# Fitting a helical minibinder to a response regulator

A methionine on a strand of the target lay between two helices of the starting binder and touched both. The target was an OmpR-family DNA-binding response regulator from Heyndrickxia coagulans, and the minibinder had 63 residues.

Target sequence: MCKPQISFITGMLLEQHLPKLDGNSLCHEIRTKWKSDMPIIFISAISEKKEIIEGLRLGADDFVTKPFDPEELMARIRTVIRRAGEHCLKISYFGLTLKQRKREVWLEGKKLQLTKTEYRLLYFLMKNPNQVLTRQQLIERLYPLNEKHVYDRTIDVHIKKLREKIEKRPSSPTRIITVRGLGYMFQVDEDF

Starting binder: DFQRQLAKMRKYKGNAEQFHRARINILLMADKTEKKDPEEAERQRQELLEALRQLVKEHMEAQ

Modelled complex:
């Protein structure tokens, strides 16, 4: 079950054998100390049957040997996350968490009340972090049936209302940034 | 460059796709480093694993 205040780390890629802290030790800690069933995938240069069986016994969900194809590995991660993470369809940045399945938004552990439109706007912005979305792009995503009475300023009103709910200082926003002349952006990183 | 990717990973901890892409990039960088400097590659892999352990710890303690 996804916890409301958590930006969730789903799908652990762990290097299995390292001289100090290794993936086996971390997997053991996650399963026994923290008693967590979070998905774990081992990555190892060692492909011996014994090492694979050991990793799976410790509670890993999958095992990948090097060299690996990055896109194949991403596909395996998505599969593991999908199986475990129907409860964990969420996006989280800096204490702001959007839970897609329940359509809930949480800010620093406190549930926010958003309208359907505000939720969808925030969703599109957070799904495209650091990407400028034009007003037209946002209108098309919110009102896909070409509703005739949707004005450009409708987006600006919704952005203002959203900022009032999620920004520490709505007049000096740090999460939803206006990119003058272009649109709006959900900022995750100022530079890197 | 390695430190930049670690920071990116931490920043994206709420977005599984971007988080794991950053992690894969870090693993590939460590593999590339190993060809020239195996000792540095090991330090890179250890640093990644420690960062992951810290993220897990923070996640579990927030419960």
């Amino acid at each position: 079950m996804c916890k409301p205040q958590i930006s969730f780390i789903t799908g652990m890629l762990l290097e299995q054998h390292l001289p100090k802290l290794d993936g086996n030790s971390l997997c053991h800690e996650i399963r026994t100390k923290w008693k967590s069933d979070m998905p774990i995938i081992f990555i190892s240069a060692i492909s011996e049957k014994k090492e694979i069986i050991e990793g799976l016994r410790l509670g890993a969900d999958d095992f990948v040997t090097k060299p690996f194809d990055p896109e194949e590995l991403m596909a395996r991660i998505r599969t593991v996350i999908r199986r475990a993470g129907e409860h964990c369809l969420k996006i989280s940045y800096f204490g702001l968490t959007l839970k897609q399945r329940k359509r809930e938004v949480w800010l620093e552990g406190k549930k926010l009340q958003l309208t359907k439109t505000e939720y969808r706007l925030l969703y599109f912005l957070m799904k495209n972090p650091n990407q400028v979305l034009t007003r037209q792009q946002l209108i098309e995503r919110l009102y896909p049936l070409n509703e005739k009475h949707v004005y450009d300023r409708t987006i600006d009103v919704h952005i203002k209302k959203l900022r009032e709910k999620i920004e520490k200082r709505p007049s000096s926003p740090t999460r939803i940034i206006t990119v003058r002349g272009l649109g709006y952006m959900f900022q995750v990183d100022e530079d890197f | 460059d390695f430190q930049r990717q670690l920071a990116k990973m931490r920043k994206y901890k709420g977005n599984a796709e971007q988080f794991h892409r950053a992690r894969i990039n870090i693993l590939l960088m460590a593999d590339k480093t190993e060809k020239k400097d195996p000792e540095e590659a090991e330090r890179q892999r250890q640093e990644l694993l420690e960062a992951l352990r810290q993220l897990v710890k923070e996640h579990m303690e927030a419960q």

All structures and outcomes here were computed, and none was tested experimentally. Each round mutated the best design so far, and only improvements were carried forward.

## Along helices 2 and 3

In round 1, the binder with Leu49Ile and His59Met was predicted to underperform the starting design. Ile49 added target Leu14 and Leu18 to its neighbours, while Met59 lost the histidine's contacts with target Ile6 and Phe8. Neither effect was isolated.

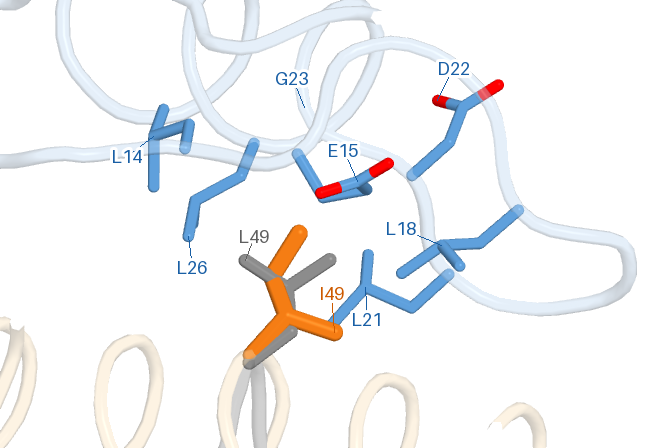
Leu49Ile, with the old side chain gray, the new one orange, and target residues including Leu18, Leu21 and Leu26 blue. Only one of the repeated predictions is pictured each time, with dashes for its possible hydrogen bonds; the discussion ignores those that don't recur across predictions.

With Ile24Val, Arg53Glu and Met60Lys, the round 2 binder was expected to bind far less avidly. It could not be placed reliably. Reversing the charge of Arg53, which had paired with target Glu29, was one possible cause; putting lysine beside target Trp34 was another.

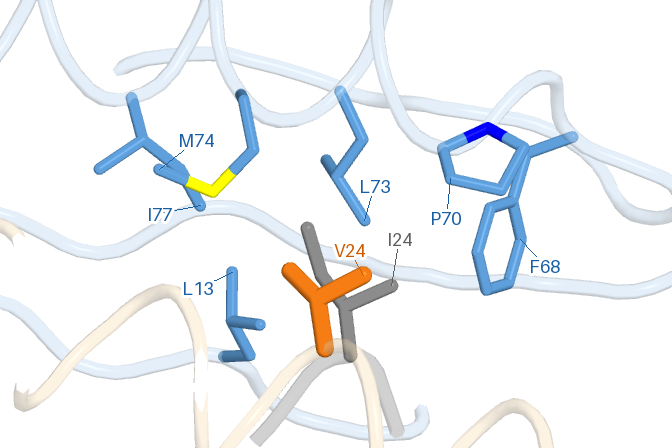
Ile24Val beside target Pro70, Leu73 and Met74.

Glu17Gln and Leu28Val, in round 3, seemed to do nothing to predicted binding. Gln17 gave up a salt bridge to target Arg78, and the shorter Val28 only grazed target Phe68, suggesting that neither original contact was essential.

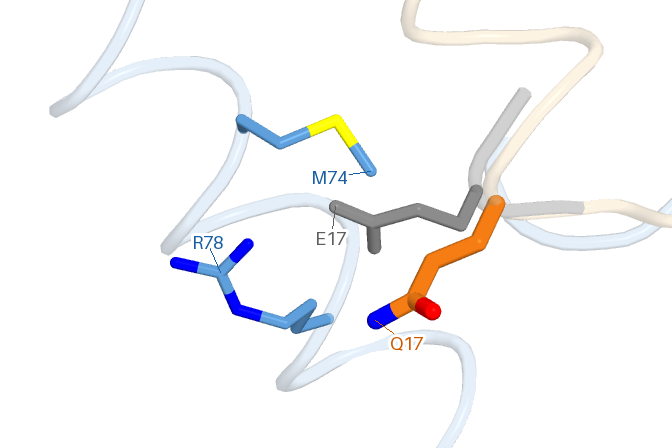
Glu17Gln beside target Met74 and Arg78.

## Around the target's Lys66

On the round 4 prediction, Arg4Ile with Asp31Ser made binding much weaker. No dependable complex emerged. Asp31 had formed a salt bridge with target Lys66, which serine cannot replace. Arg4 had lacked a lasting target contact, but might have supported the binder's fold.

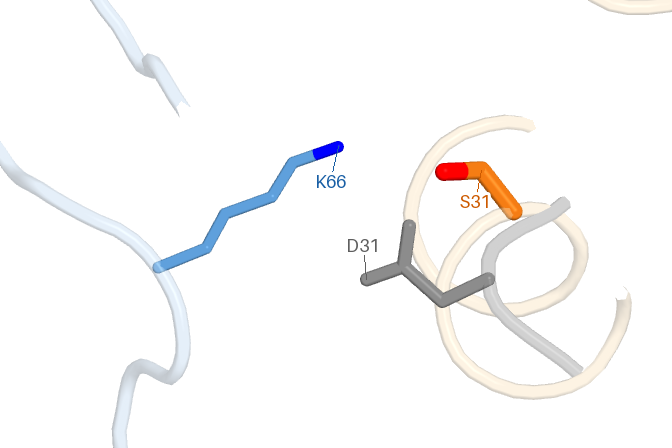
Asp31Ser near target Lys66, overlaid on the earlier pose.

In round 5, the Arg4Ile and Arg45Gln form performed far worse in the prediction, and its placement was uncertain. Arg45 had rested against target Glu15 and Leu18, despite the like charge of target Lys66 nearby. Arg4Ile was a suspect in both rounds but was never tested alone.

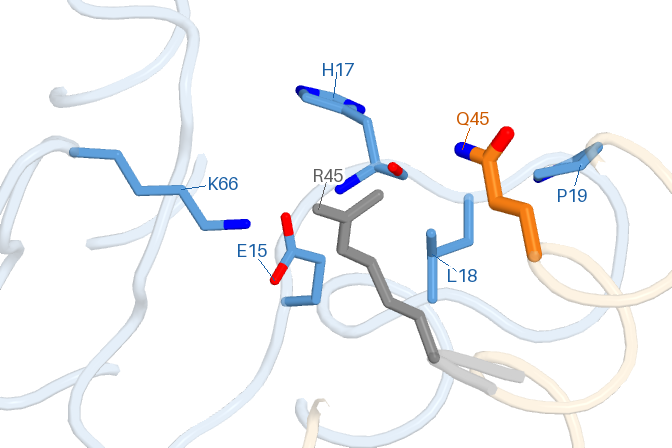
Arg45Gln near target Glu15, Leu18 and Lys66, overlaid on the earlier pose.

## The nonpolar patches and their rims

Round 6's binder, with Ala16Phe and Glu42Asp, was predicted to roughly match the starting design. Alanine had only brushed target Ile81, whereas the ring lay against target Met74, Ile77, Arg78 and Ile81. The shorter Asp42 lost target Pro19, so a gain and a loss may have cancelled.

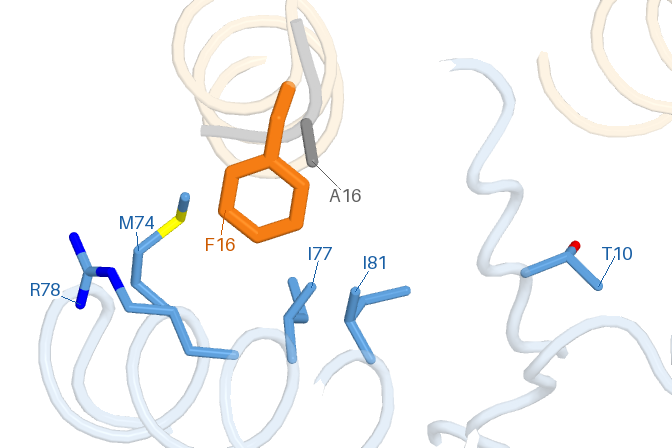
Ala16Phe beside target Met74, Ile77, Arg78 and Ile81.

With Gly14Asp, Leu49Val and Leu55Phe, the round 7 binder was expected to bind less avidly. Val49 touched target Leu18 and Leu21 but no longer reached Asp22 or Leu26, and neither Asp14 nor Phe55 engaged the target steadily. Valine may have been too small, or the loop may have needed glycine's flexibility.

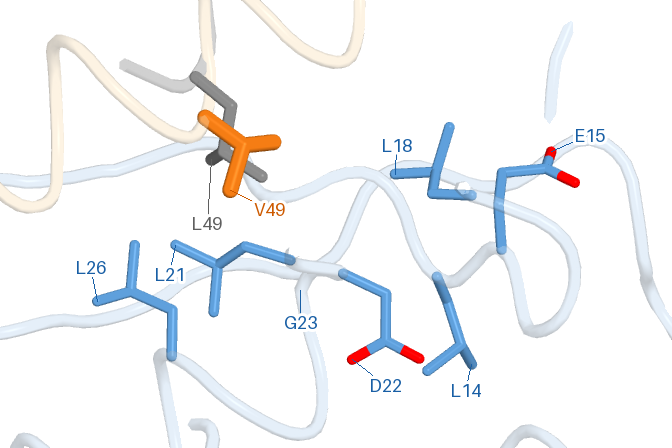
Leu49Val among target Leu18, Leu21, Asp22 and Leu26.

Asp31Gln and Val56Met, in round 8, seemed to hurt predicted binding. Neutral Gln31 lost the salt bridge to target Lys66, while the longer Met56 traded target Met12 for Trp34. Either could have been responsible.

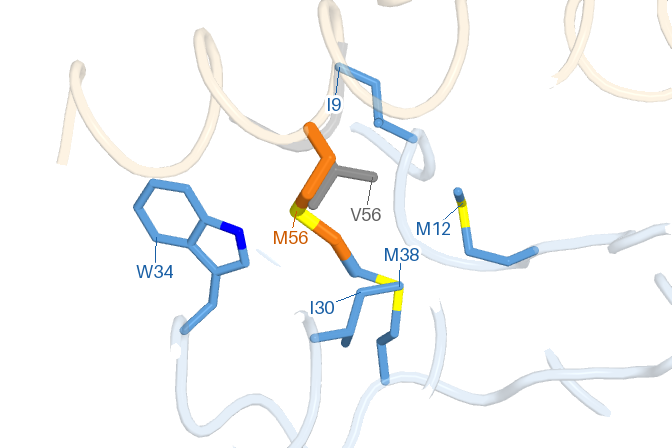
Val56Met among target Met12, Ile30, Trp34 and Met38.

On the round 9 prediction, His20Gln, Arg45Tyr and Leu49Asp made binding much weaker. With no trustworthy complex, only the old contacts offered clues. His20 had hydrogen-bonded to the backbone of target Thr10, and Leu49 had sat against target Leu21 and Leu26, where burying a carboxylate would probably be costly.

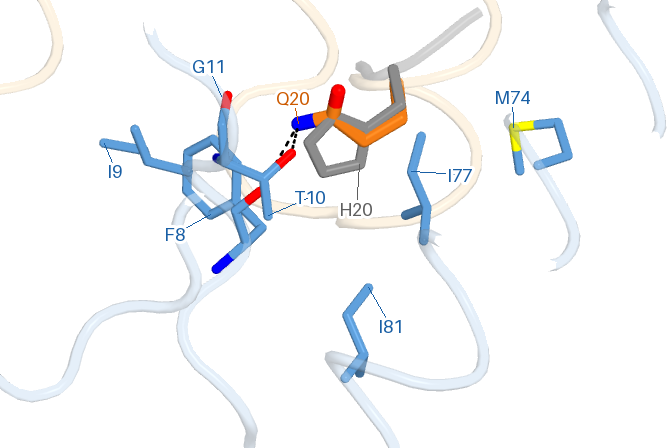
His20Gln near target Thr10, Met74 and Ile77.

In round 10, the Glu17Gln and Gln46Tyr form was computed to perform worse. Tyr46 touched target Lys20 and Leu21 but lost glutamine's hydrogen bond to that leucine's backbone. Since Glu17Gln had appeared tolerable in round 3, position 46 was the likelier cause.

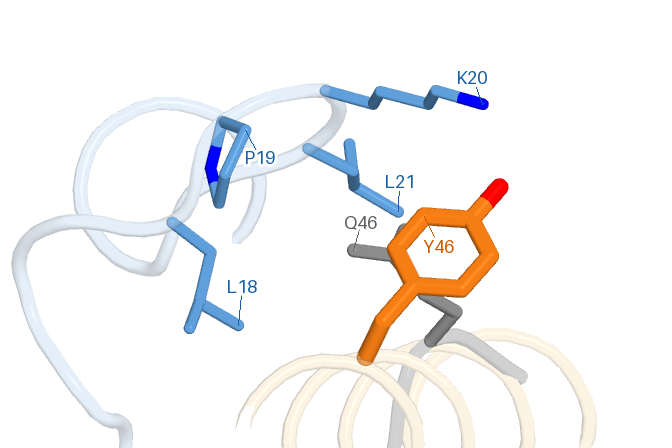
Gln46Tyr beside target Leu18, Lys20 and Leu21.

## The Met12 strand and its surroundings

Round 11's binder, with Ala16Asp, Ile24Val and Leu52Gln, was predicted to outbind the starting design by a wide margin, and all three mutations were kept. Gln52 retained leucine's contact with target Met12 and added a hydrogen bond to the backbone of target Leu13. Val24 still met target Pro70, Leu73 and Met74, while Asp16 had no steady partner. An amide can satisfy a strand's exposed backbone as leucine cannot, making Gln52 a plausible but unproven source of the gain.

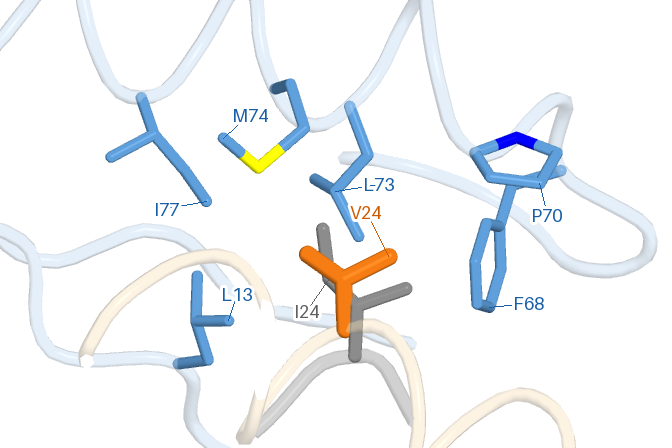
Ile24Val facing target Pro70, Leu73 and Met74.

With Arg45Asp, Gln52Ser and Leu55Asp, the round 12 binder was expected to bind far less avidly than the best design so far. Its position on the target was unresolved. Asp45 might have repelled target Glu15, and Ser52 was perhaps too short to reach the strand.

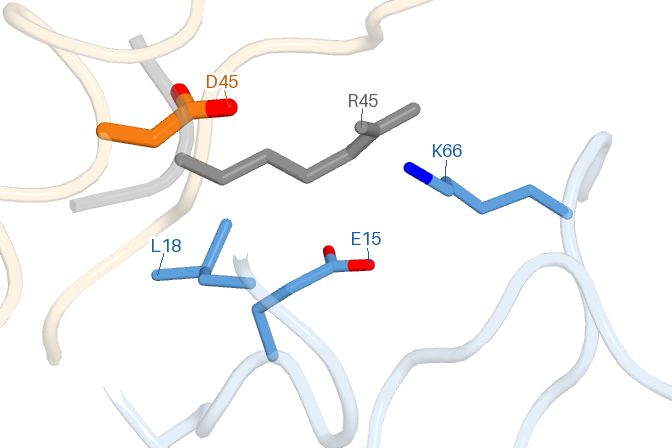
Arg45Asp near target Glu15, Leu18 and Lys66.

Arg23Gln and Val56Ile, in round 13, seemed to help predicted binding, and both were carried forward. Arg23 had hydrogen-bonded to the target backbone at Gly11; Gln23 did so at both Gly11 and Leu13. Ile56 kept target Met12 and Met38 while exchanging Trp34 for Leu26 and Ile30. Backbone pairing, nonpolar fit or both could have contributed.

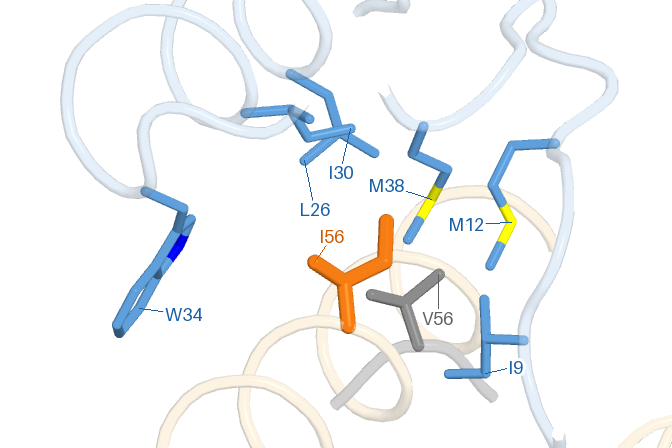
Val56Ile among target Met12, Leu26, Ile30 and Met38.

On the round 14 prediction, Gln52Arg with Arg53Lys made binding much weaker. Arg52 lost the hydrogen bond to target Leu13 and scarcely reached target Met12. Lys53 kept its positive charge yet lost the salt bridge to target Glu29, a reminder that ion pairs also depend on reach and geometry.

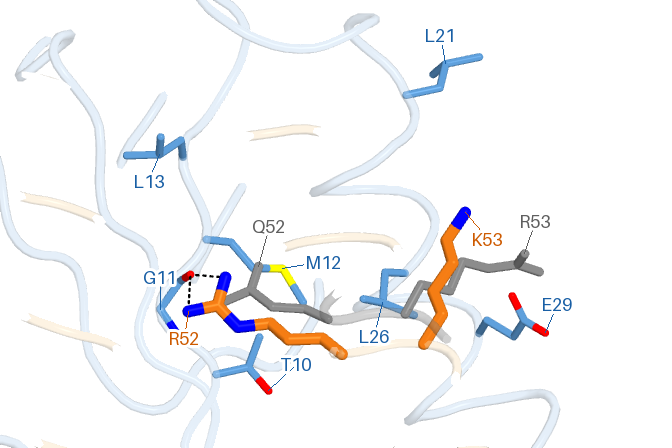
Gln52Arg and Arg53Lys near target Met12, Leu13, Leu26 and Glu29.

In round 15, the Leu49Ile and Ile56Val form performed better in the prediction and became the best design so far. Ile49 held target Leu18, Leu21, Asp22 and Leu26 but released Leu14 and Gly23, and the restored Val56 let go of target Leu26. Elsewhere, binder Gln52 gained target Leu14 and binder Met60 gained target Ser36. These exchanges did not clearly explain the gain. Leu49Ile had also featured in round 1's loss, so its partner mutation or background evidently mattered.

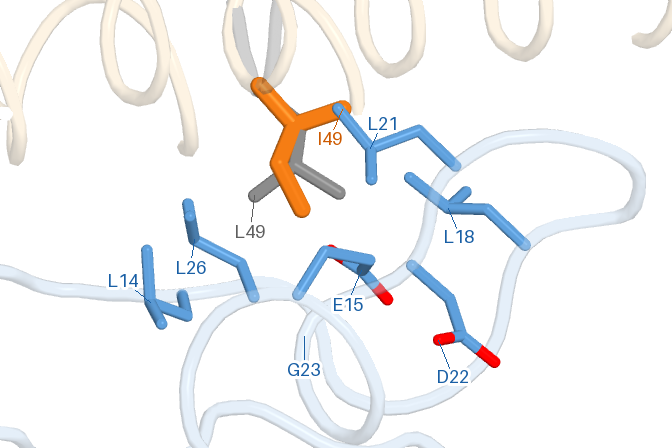
Leu49Ile among target Leu14, Leu18, Leu21 and Leu26.

Round 16's binder, with Gln23Met and Glu50Tyr, was predicted to underperform the best design so far. Met23 still touched target Leu13 but lacked the amide that had bonded to the target backbone. Tyr50 settled against target Leu21, which glutamate had only skimmed. The missing hydrogen bonds were the likelier explanation.

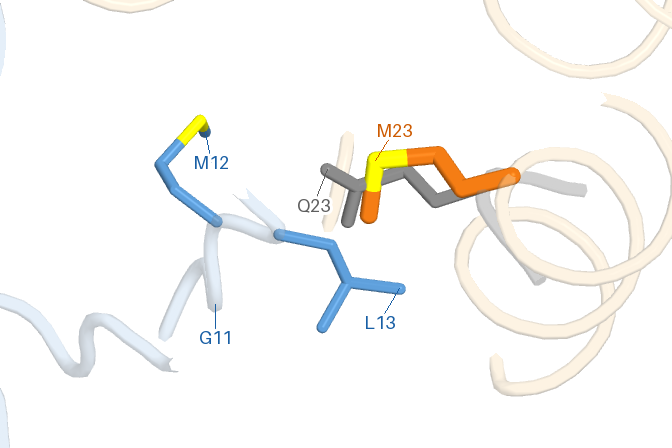
Gln23Met beside target Gly11, Met12 and Leu13.

## The helix bearing the target's Met74

With His20Ala, Val24Ile and His59Glu, the round 17 binder was expected to bind about as avidly as the best design so far, and was not kept. Ala20 retained only target Met74, losing Ile77, Ile81 and a backbone hydrogen bond to Gly11. Ile24 added target Leu13, and Glu59 lay against target Phe8 and Ile9, possibly compensating.

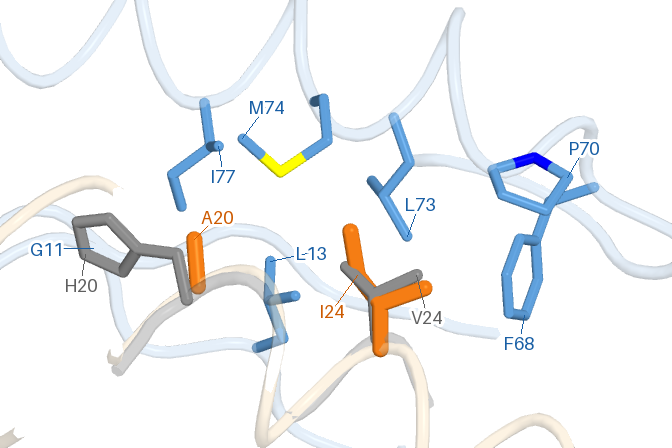
Val24Ile and His20Ala near target Gly11, Leu13, Met74 and Ile77.

## The interface as a whole

The best design overall came from round 15 and was predicted to bind far better than the start. It carried Ala16Asp, Arg23Gln, Ile24Val, Leu49Ile and Leu52Gln.

Final binder: DFQRQLAKMRKYKGNDEQFHRAQVNILLMADKTEKKDPEEAERQRQELIEAQRQLVKEHMEAQ

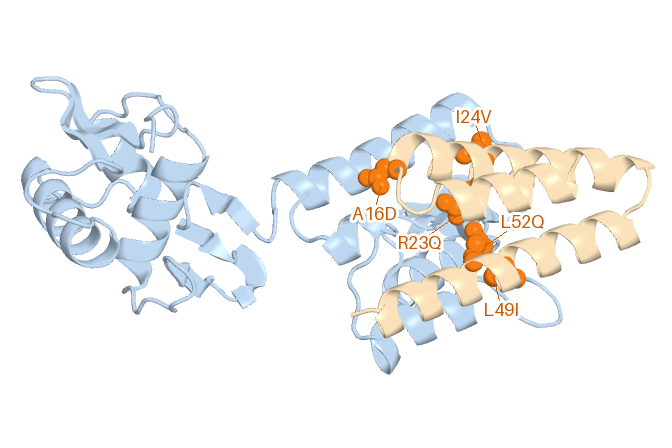
The final complex, with the target pale blue, the binder pale orange and side chains that differ from the start as orange spheres.

The predictions favored glutamines at binder positions 23 and 52, bonding to the target backbone at Gly11 and Leu13, and another at 46 for the backbone of target Leu21. Around these they favored branched nonpolar side chains: valine or isoleucine at 24 against target Pro70, Leu73 and Met74, and isoleucine at 49 among the target's leucines, together with valine at 56 beside target Met12. Binder Asp31, Arg45 and Arg53 supplied complementary charges for target Lys66, Glu15 and Glu29, respectively.

Because mutations always came in groups, the cautions were inferences too. The predictions argued against replacing those glutamines or charged residues, putting valine or aspartate at 49, lengthening 56 to methionine, or introducing isoleucine at 4. Added aromatic rings never accompanied an improvement, even when they covered more of the target.